# Side-chain swaps in a minibinder against an archaeal PadR protein

The target is the transcription regulator PadR N-terminal domain-containing protein from Candidatus Bathyarchaeota archaeon.

Target sequence: MASVGAAGNSGVSKMKREFIERIVTSFLDVIVMAHFRDKSFSGYDVLTFVQKQHGLLLSPGTVYSRLYSMEREGLIKLVARRGKKRVYRLTDLGRLMVDVATSMDEIKAFIIKIFEQ

Starting binder: MSKKERKAYRFALRLFLRSLRLILEALNEEDDDDDDEDFEEIKEAAKELLDRFEERLREFEERYDDD

Predicted starting complex, target first:
């Protein structure tokens, strides 16, 4: 038996962490833009923020890939380089998009439902 | 609604559609062996929300069919 007790305690804890990581990763763009809406940031700042806020150590490649995509889509722009370190800010479109996205009550209700189970 | 606001709204819808699809992929990967009733509820909620956002985007693009 998947040891209902163990699955309920250990298995649920493992699934909860992996599930939270998938949620955070799935919403990474909005999470990044919401937190850094009005300030400069690098990929390192994103990694540090996610670790501090959610206890997750995302792959640097995952974070950098998302930042490159957001830059290509015009949501963030490069404002400085220090060697290989890229520093970004949101564009006007990025700020407007994140404001719209964070106002969508259906997403908020979905997140609440997940965590209130 | 301004042209920039429409672009931002469309982008937000597309972003959440991608996010919901990724979440459903993850839930389906854990579906085969030890289904949890909580995960099934979340999966059905995600499917419903995905369908609603797809319809909303379709209606939005039809109403504001511009480049």
């Amino acid at each position: 038996m998947a040891s209902v007790g163990a699955a309920g305690n250990s298995g649920v804890s493992k699934m909860k962490r992996e599930f939270i990581e998938r949620i955070v990763t799935s919403f990474l763009d909005v999470i990044v833009m919401a937190h850094f809406r009005d300030k400069s940031f690098s990929g390192y700042d994103v990694l540090t923020f996610v670790q501090k806020q959610h206890g997750l150590l995302l792959s640097p490649g995952t974070v950098y890939s998302r930042l490159y995509s957001m830059e290509r889509e015009g949501l963030i722009k490069l404002v400085a380089r220090r060697g290989k370190k890229r520093v970004y800010r949101l564009t006007d479109l990025g700020r407007l998009m994140v404001d719209v996205a964070t106002s969508m009550d259906e997403i908020k209700a979905f997140i609440i439902k997940i965590f209130e189970q | 609604m301004s042209k920039k606001e429409r672009k931002a709204y469309r982008f937000a819808l597309r972003l959440f559609l991608r996010s919901l699809r990724l979440i459903l992929e993850a839930l389906n990967e854990e579906d085969d062996d030890d289904d949890d009733e909580d995960f099934e509820e979340i999966k059905e909620a995600a499917k419903e929300l995905l369908d609603r956002f797809e319809e909303r985007l379709r209606e939005f693009e039809e109403r504001y069919d511009d480049d």

All structures here are modeled, so every effect on binding is a prediction rather than a measurement.

## Trial 1: L22V and F53Y

With L22V and F53Y, predicted binding is essentially unchanged. In the binder's first helix, the smaller V22 still touches target S26. In its second helix, Y53 keeps target I107 and hydrogen-bonds to E106 but gives up M104, perhaps an even trade. The starting binder remains the working design.

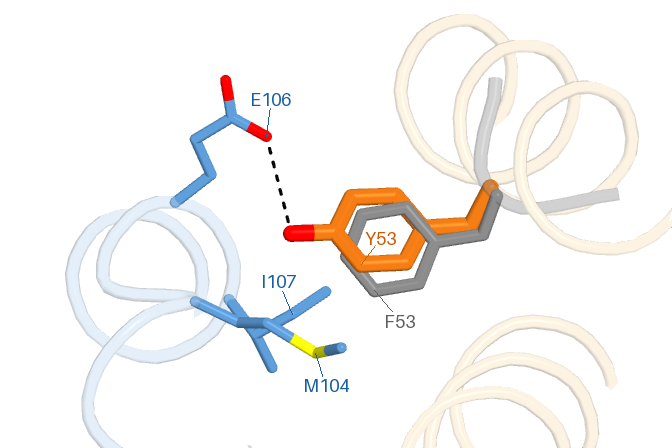
F53Y beside target M104, E106 and I107, with the old side chain gray, the new one orange and target residues blue. Each close-up shows one of several predicted models, with close polar atoms joined by dashes; a bond that most other predictions lack is treated as absent in the text.

## Trial 2: Y9L and A12G

Y9L and A12G sharply reduce predicted binding, and no reliable complex emerges. In the working design, Y9 lies against target V100 and M104, and A12 against M97 and A101. Glycine removes a packing methyl group and tends to destabilize helices, a plausible cause, though Y9L may contribute. Neither swap is kept.

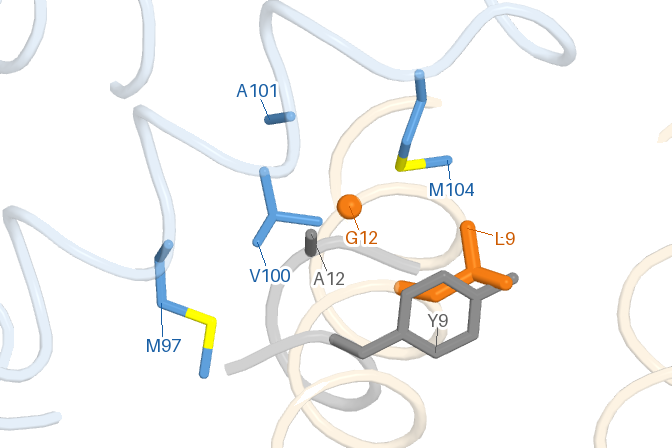
Y9L and A12G with target M97, V100, A101 and M104.

## Trial 3: E5L and L15K

Predicted affinity decreases steeply with E5L and L15K, leaving the binder's placement uncertain. Binder E5 ordinarily touches target L96, and L15 meets D29, V30 and M97. Lysine might reach the acidic D29, but burying its charge beside V30 and M97 could cost more than that pairing returns. Both swaps are dropped.

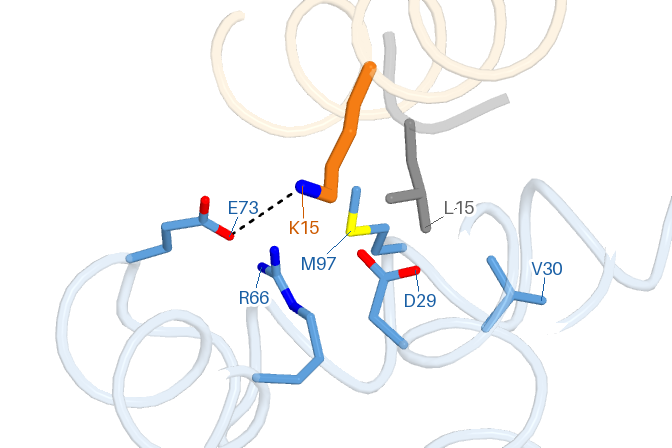
L15K among target D29, V30, R66, E73 and M97.

## Trial 4: Y9T and E30R

Y9T and E30R leave predicted binding about where it was. Binder T9 only grazes target V100 and loses M104. In the binder's loop, R30 removes a like-charge encounter with target E18 but finds no lasting partner. Either the effects cancel or neither matters much, and the working design stands.

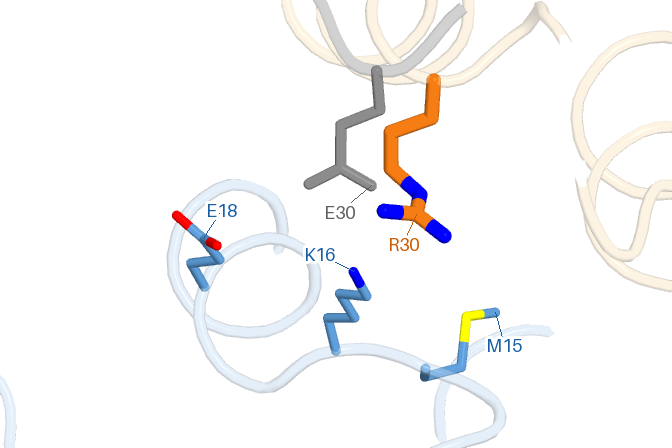
E30R near target M15, K16 and E18.

## Trial 5: A26L and F53Y

The variant with A26L and F53Y is far inferior by the score and has no dependable binding arrangement. Since F53Y was tolerated in trial 1, suspicion falls on A26L. Binder A26 sits against target R22, where there may be too little room for leucine. The pair is discarded.

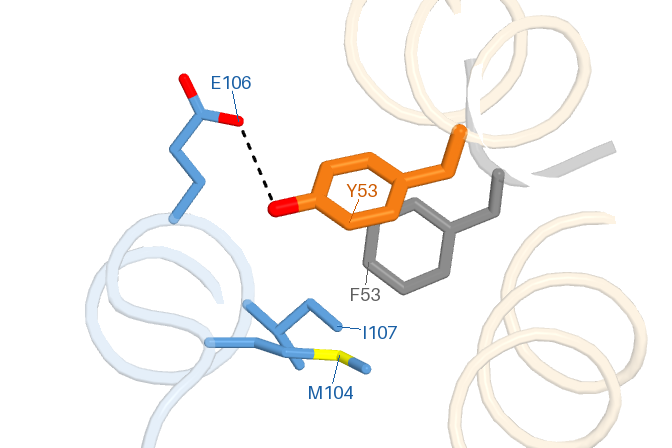
F53Y next to target M104, E106 and I107.

## Trial 6: L27A and E30K

After L27A and E30K, predicted affinity holds roughly steady. Binder A27 still touches target F19, as do binder I23 and A26 now. K30 reaches target M15 and turns the repulsion with E18 into a salt bridge. Exposed salt bridges often earn little because water competes for both charges, which may apply here. Neither swap carries forward.

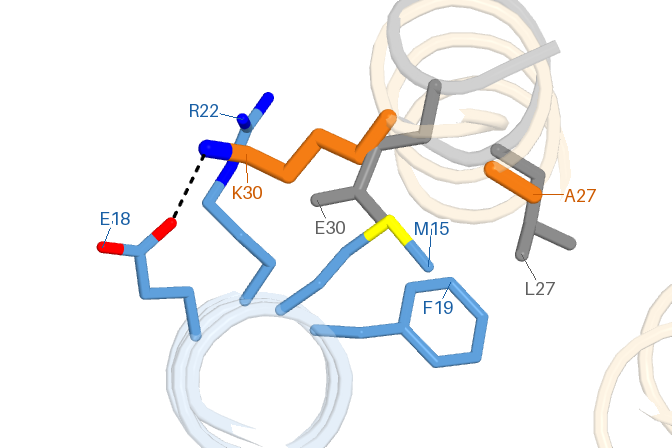
E30K and L27A with target M15, E18, F19 and R22.

## Trial 7: A12K and F39N

A12K and F39N are expected to hurt badly, and the complex cannot be modeled with confidence. Lysine puts a long, charged chain where binder A12 fits against target M97 and A101. Asparagine replaces the second-helix ring that touches target M15. Either could spoil nonpolar packing, and both are rejected.

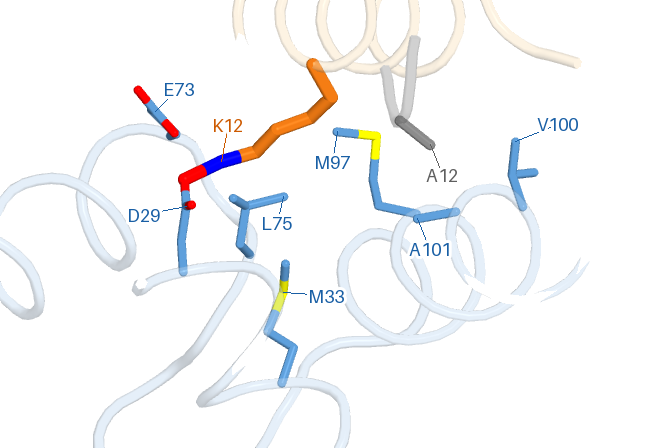
A12K amid target D29, M33, E73, L75, M97, V100 and A101.

## Trial 8: S2T and F16Y

Predicted binding is improved by S2T and F16Y. Binder Y16 keeps the ring's contacts with target F27, V30, A101, M104 and I107, while its hydroxyl adds a hydrogen bond to the backbone of A101. That polar anchor within a greasy patch is the likelier explanation, since binder position 2 has no steady target contact before or after. Both swaps enter the working design.

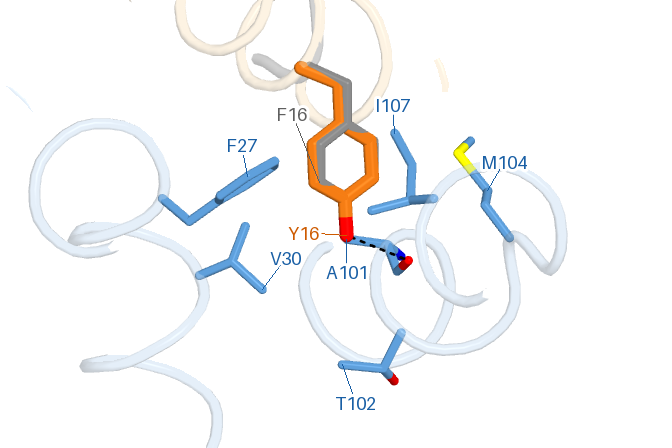
F16Y surrounded by target F27, V30, A101, T102, M104 and I107.

## Trial 9: F11S and L49F

F11S and L49F bring a large decrease in predicted affinity. Binder F11 covers target E73 and L75, whereas the small, polar S11 merely brushes M97. F49 meets target E106 and F110 just as leucine did, but nearby binder F53 loses target M104. Both the uncovered patch and crowding by the new ring could matter. The working design stays as it is.

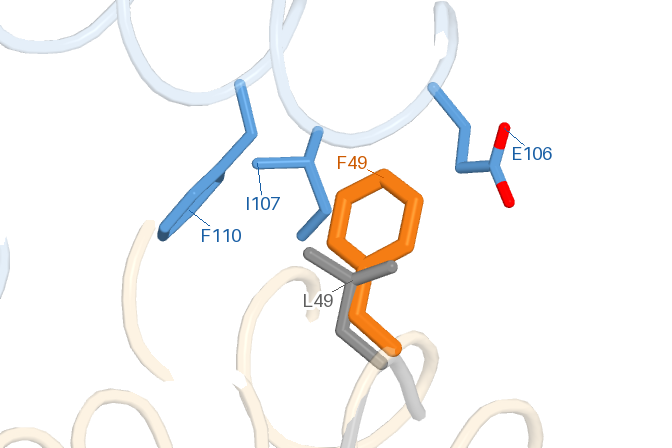
L49F against target E106, I107 and F110.

## Trial 10: K4L and E25R

By the score, K4L with E25R is about level with the working design. Near the binder's N-terminus, L4 keeps target L96 and adds L93, a nonpolar match that may be too peripheral to count. Binder position 25 stays clear of the target with either charge. The swaps are not adopted.

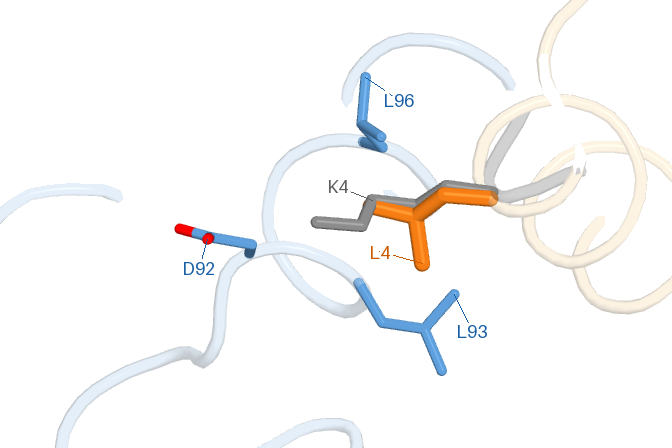
K4L near target D92, L93 and L96.

## Trial 11: K4L and Y9T

Combining K4L with Y9T leaves predicted binding effectively unchanged. Binder L4 again spans target L93 and L96, while T9 touches V100 but not M104. Together with trial 4, this suggests that the ring at binder position 9 is dispensable. Neither swap is taken up here.

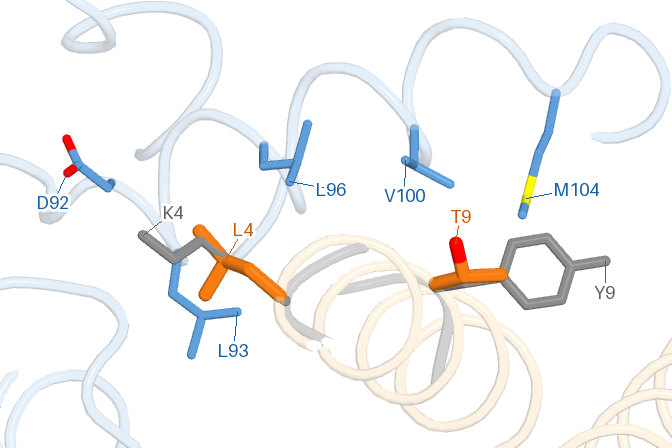
K4L and Y9T with target D92, L93, L96, V100 and M104.

## Trial 12: Y9T and L15F

Predicted affinity increases with Y9T and L15F. In the working design, binder L15 touches target D29 and V30, and phenylalanine extends that reach to F27 and M97, apparently filling the hydrophobic site more fully. T9 only skims target V100. Because Y9T made no evident difference in its earlier pairings, L15F probably supplies the gain. Both join the working design.

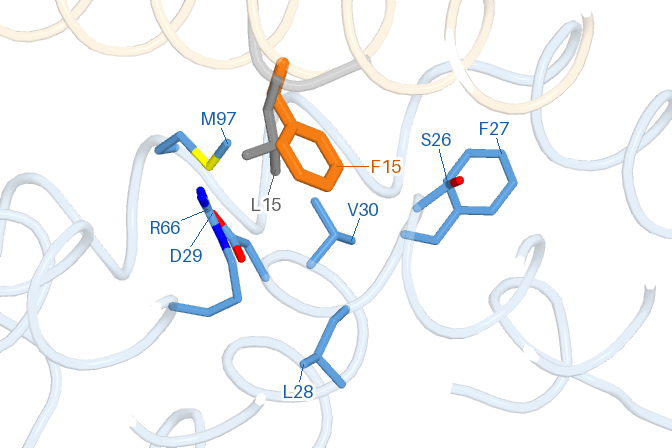
L15F among target S26, F27, L28, D29, V30, R66 and M97.

## Trial 13: A8D and E29K

A8D and E29K greatly reduce predicted binding, with no trustworthy docking. Aspartate introduces charge where binder A8 nestles against the nonpolar target L96 and M97. Lysine replaces the E29 salt bridge to target R22 with a potential repulsion. Either could be responsible, and both are set aside.

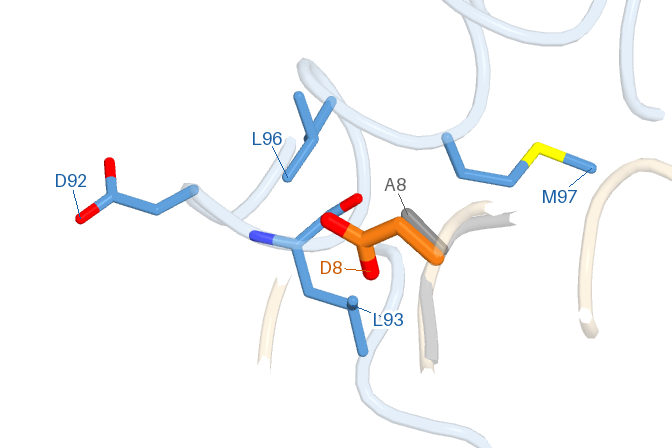
A8D, laid onto the earlier design's pose, with target D92, L93, L96 and M97.

## Trial 14: D38W and R56Q

D38W and R56Q are expected neither to help nor to hurt appreciably. Binder D38 touches target Q117, whereas W38 spreads over K16, F19 and I114 and hydrogen-bonds to the I114 backbone. Meanwhile, Q56 exchanges the salt bridge to target E106 for a hydrogen bond. A gain and a loss may be offsetting each other. The working design is retained.

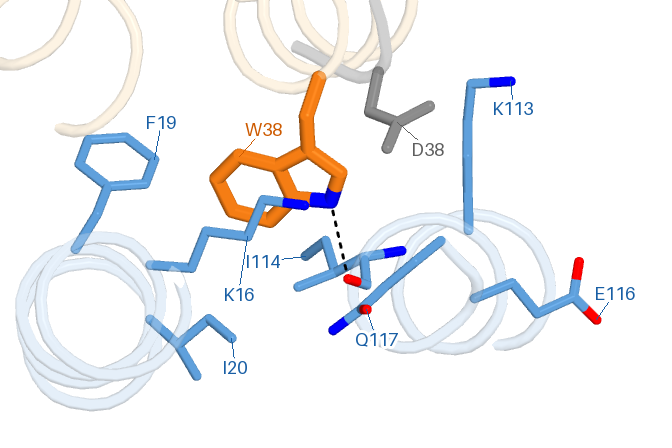
D38W with target K16, F19, I20, K113, I114, E116 and Q117.

## Trial 15: L27A and F53H

With L27A and F53H, predicted affinity falls a long way. Binder A27 still reaches target F19 and was tolerated in trial 6, which points toward F53H. Histidine keeps target E106 and I107 but loses M104. Tyrosine lost that contact too without evident harm, so histidine's smaller, more polar ring may be the real problem. Both swaps are left behind.

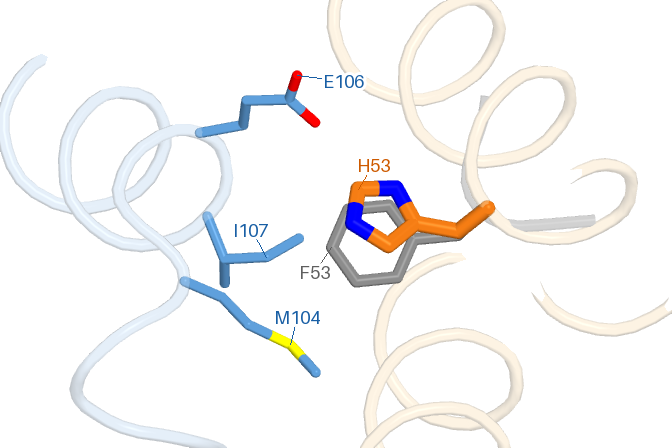
F53H beside target M104, E106 and I107.

## Trial 16: F15W and E30R

F15W with E30R is markedly inferior by the score. Binder W15 retains phenylalanine's partners and even hydrogen-bonds to target D29, while R30, tolerated in trial 4, touches target M15. Farther along the helix, however, binder I23 loses target F110. Tryptophan may be bulky enough to shift the helix, although the contacts do not settle this. Neither swap stays.

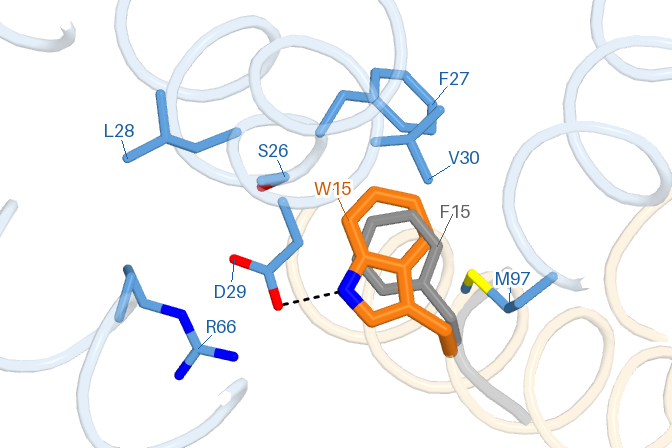
F15W with target S26, F27, L28, D29, V30, R66 and M97.

## Trial 17: F11L and L20Y

Predicted binding is strongly reduced by F11L and L20Y. Binder F11 spans target E73, L75 and L93, but leucine reaches only L93. Y20 adds target F27 and I107 to its contact with F110, while binder I23 loses F110. Poorer coverage at position 11 or crowding at position 20 could explain the drop. The pair is not kept.

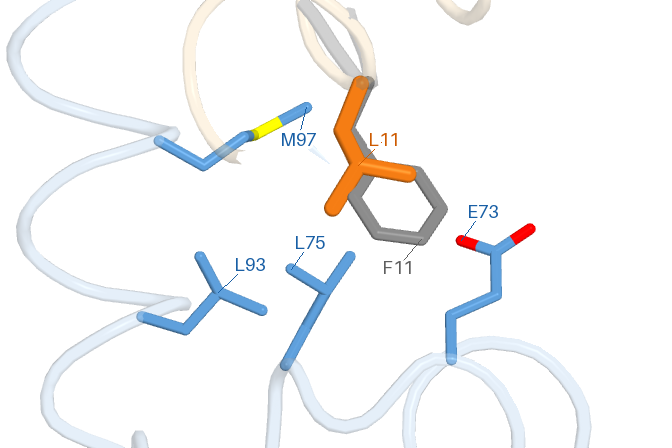
F11L near target E73, L75, L93 and M97.

## Trial 18: F11M and D51A

F11M and D51A are expected to help. Unlike serine and leucine, the long, flexible methionine at binder position 11 preserves contact with target E73, L75 and L93. Binder position 51 lies away from the target, though alanine may stabilize the second helix. The contacts do not clearly explain the gain or assign it to either swap. Both become part of the working design.

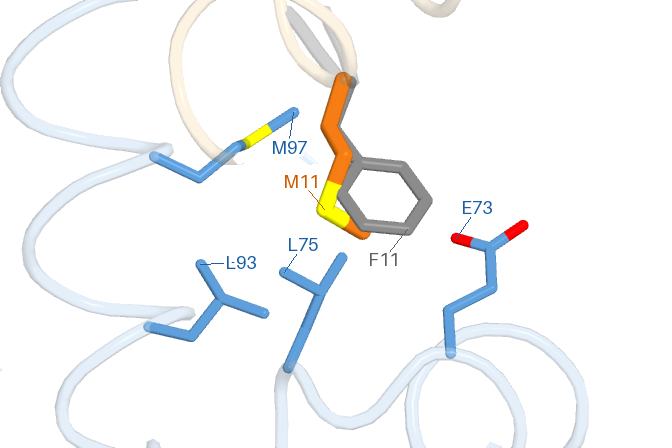
F11M against target E73, L75, L93 and M97.

## Trial 19: K4L and E25R

Tried on the updated working design, K4L and E25R again leave predicted binding much the same. Binder L4 adds target L93 to L96, and R25 finds no stable partner. As in trial 10, extra packing at this edge seems to buy little, and the swaps are not carried forward.

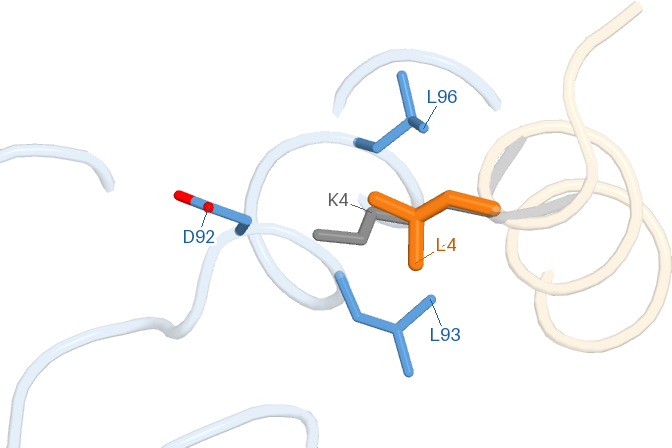
K4L alongside target D92, L93 and L96.

## The resulting design

The best design comes from trial 18 and carries S2T, Y9T, F11M, L15F, F16Y and D51A. Its interface is confidently modeled, and its predicted binding is greatly improved over the starting binder.

Final binder: MTKKERKATRMALRFYLRSLRLILEALNEEDDDDDDEDFEEIKEAAKELLARFEERLREFEERYDDD

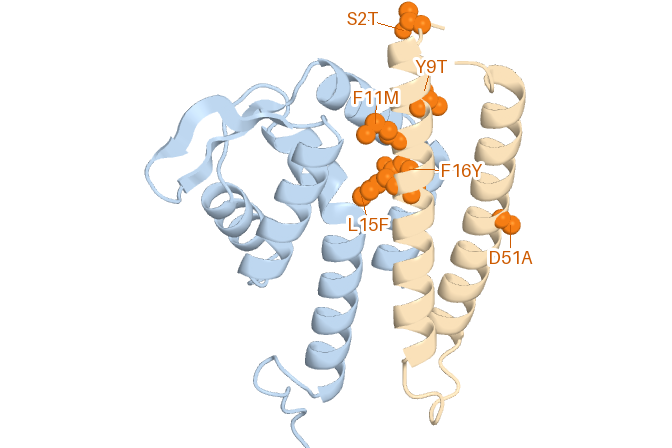
The whole final complex, with the target pale blue, the binder pale orange and side chains that differ from the start as orange spheres.

## What this target wants

The predictions favor a largely nonpolar face centered on the binder's first helix. F15 covers target F27, V30 and M97, while neighboring Y16 combines ring packing with a hydrogen bond to the target A101 backbone. Binder position 11 appears to need enough reach to cover target E73 and L75, as methionine and phenylalanine do. Small alanines seem to suit binder positions 8, 12 and 26.

Binder L20, I23, I42 and L49 surround target F110, and position 53 favors phenylalanine or tyrosine against target I107. At the rim, binder E29 and R56 complement target R22 and E106. Binder positions 4, 9, 25 and 30 look more forgiving.

Since the swaps all came in pairs, the cautions are inferences. The predictions argue against charges at binder positions 8, 12 and 15, glycine at 12, histidine at 53 and a positive charge facing target R22. They also discourage extra bulk at binder positions 20, 26 and 49, or a ring as large as tryptophan at 15, even where it brings more contact.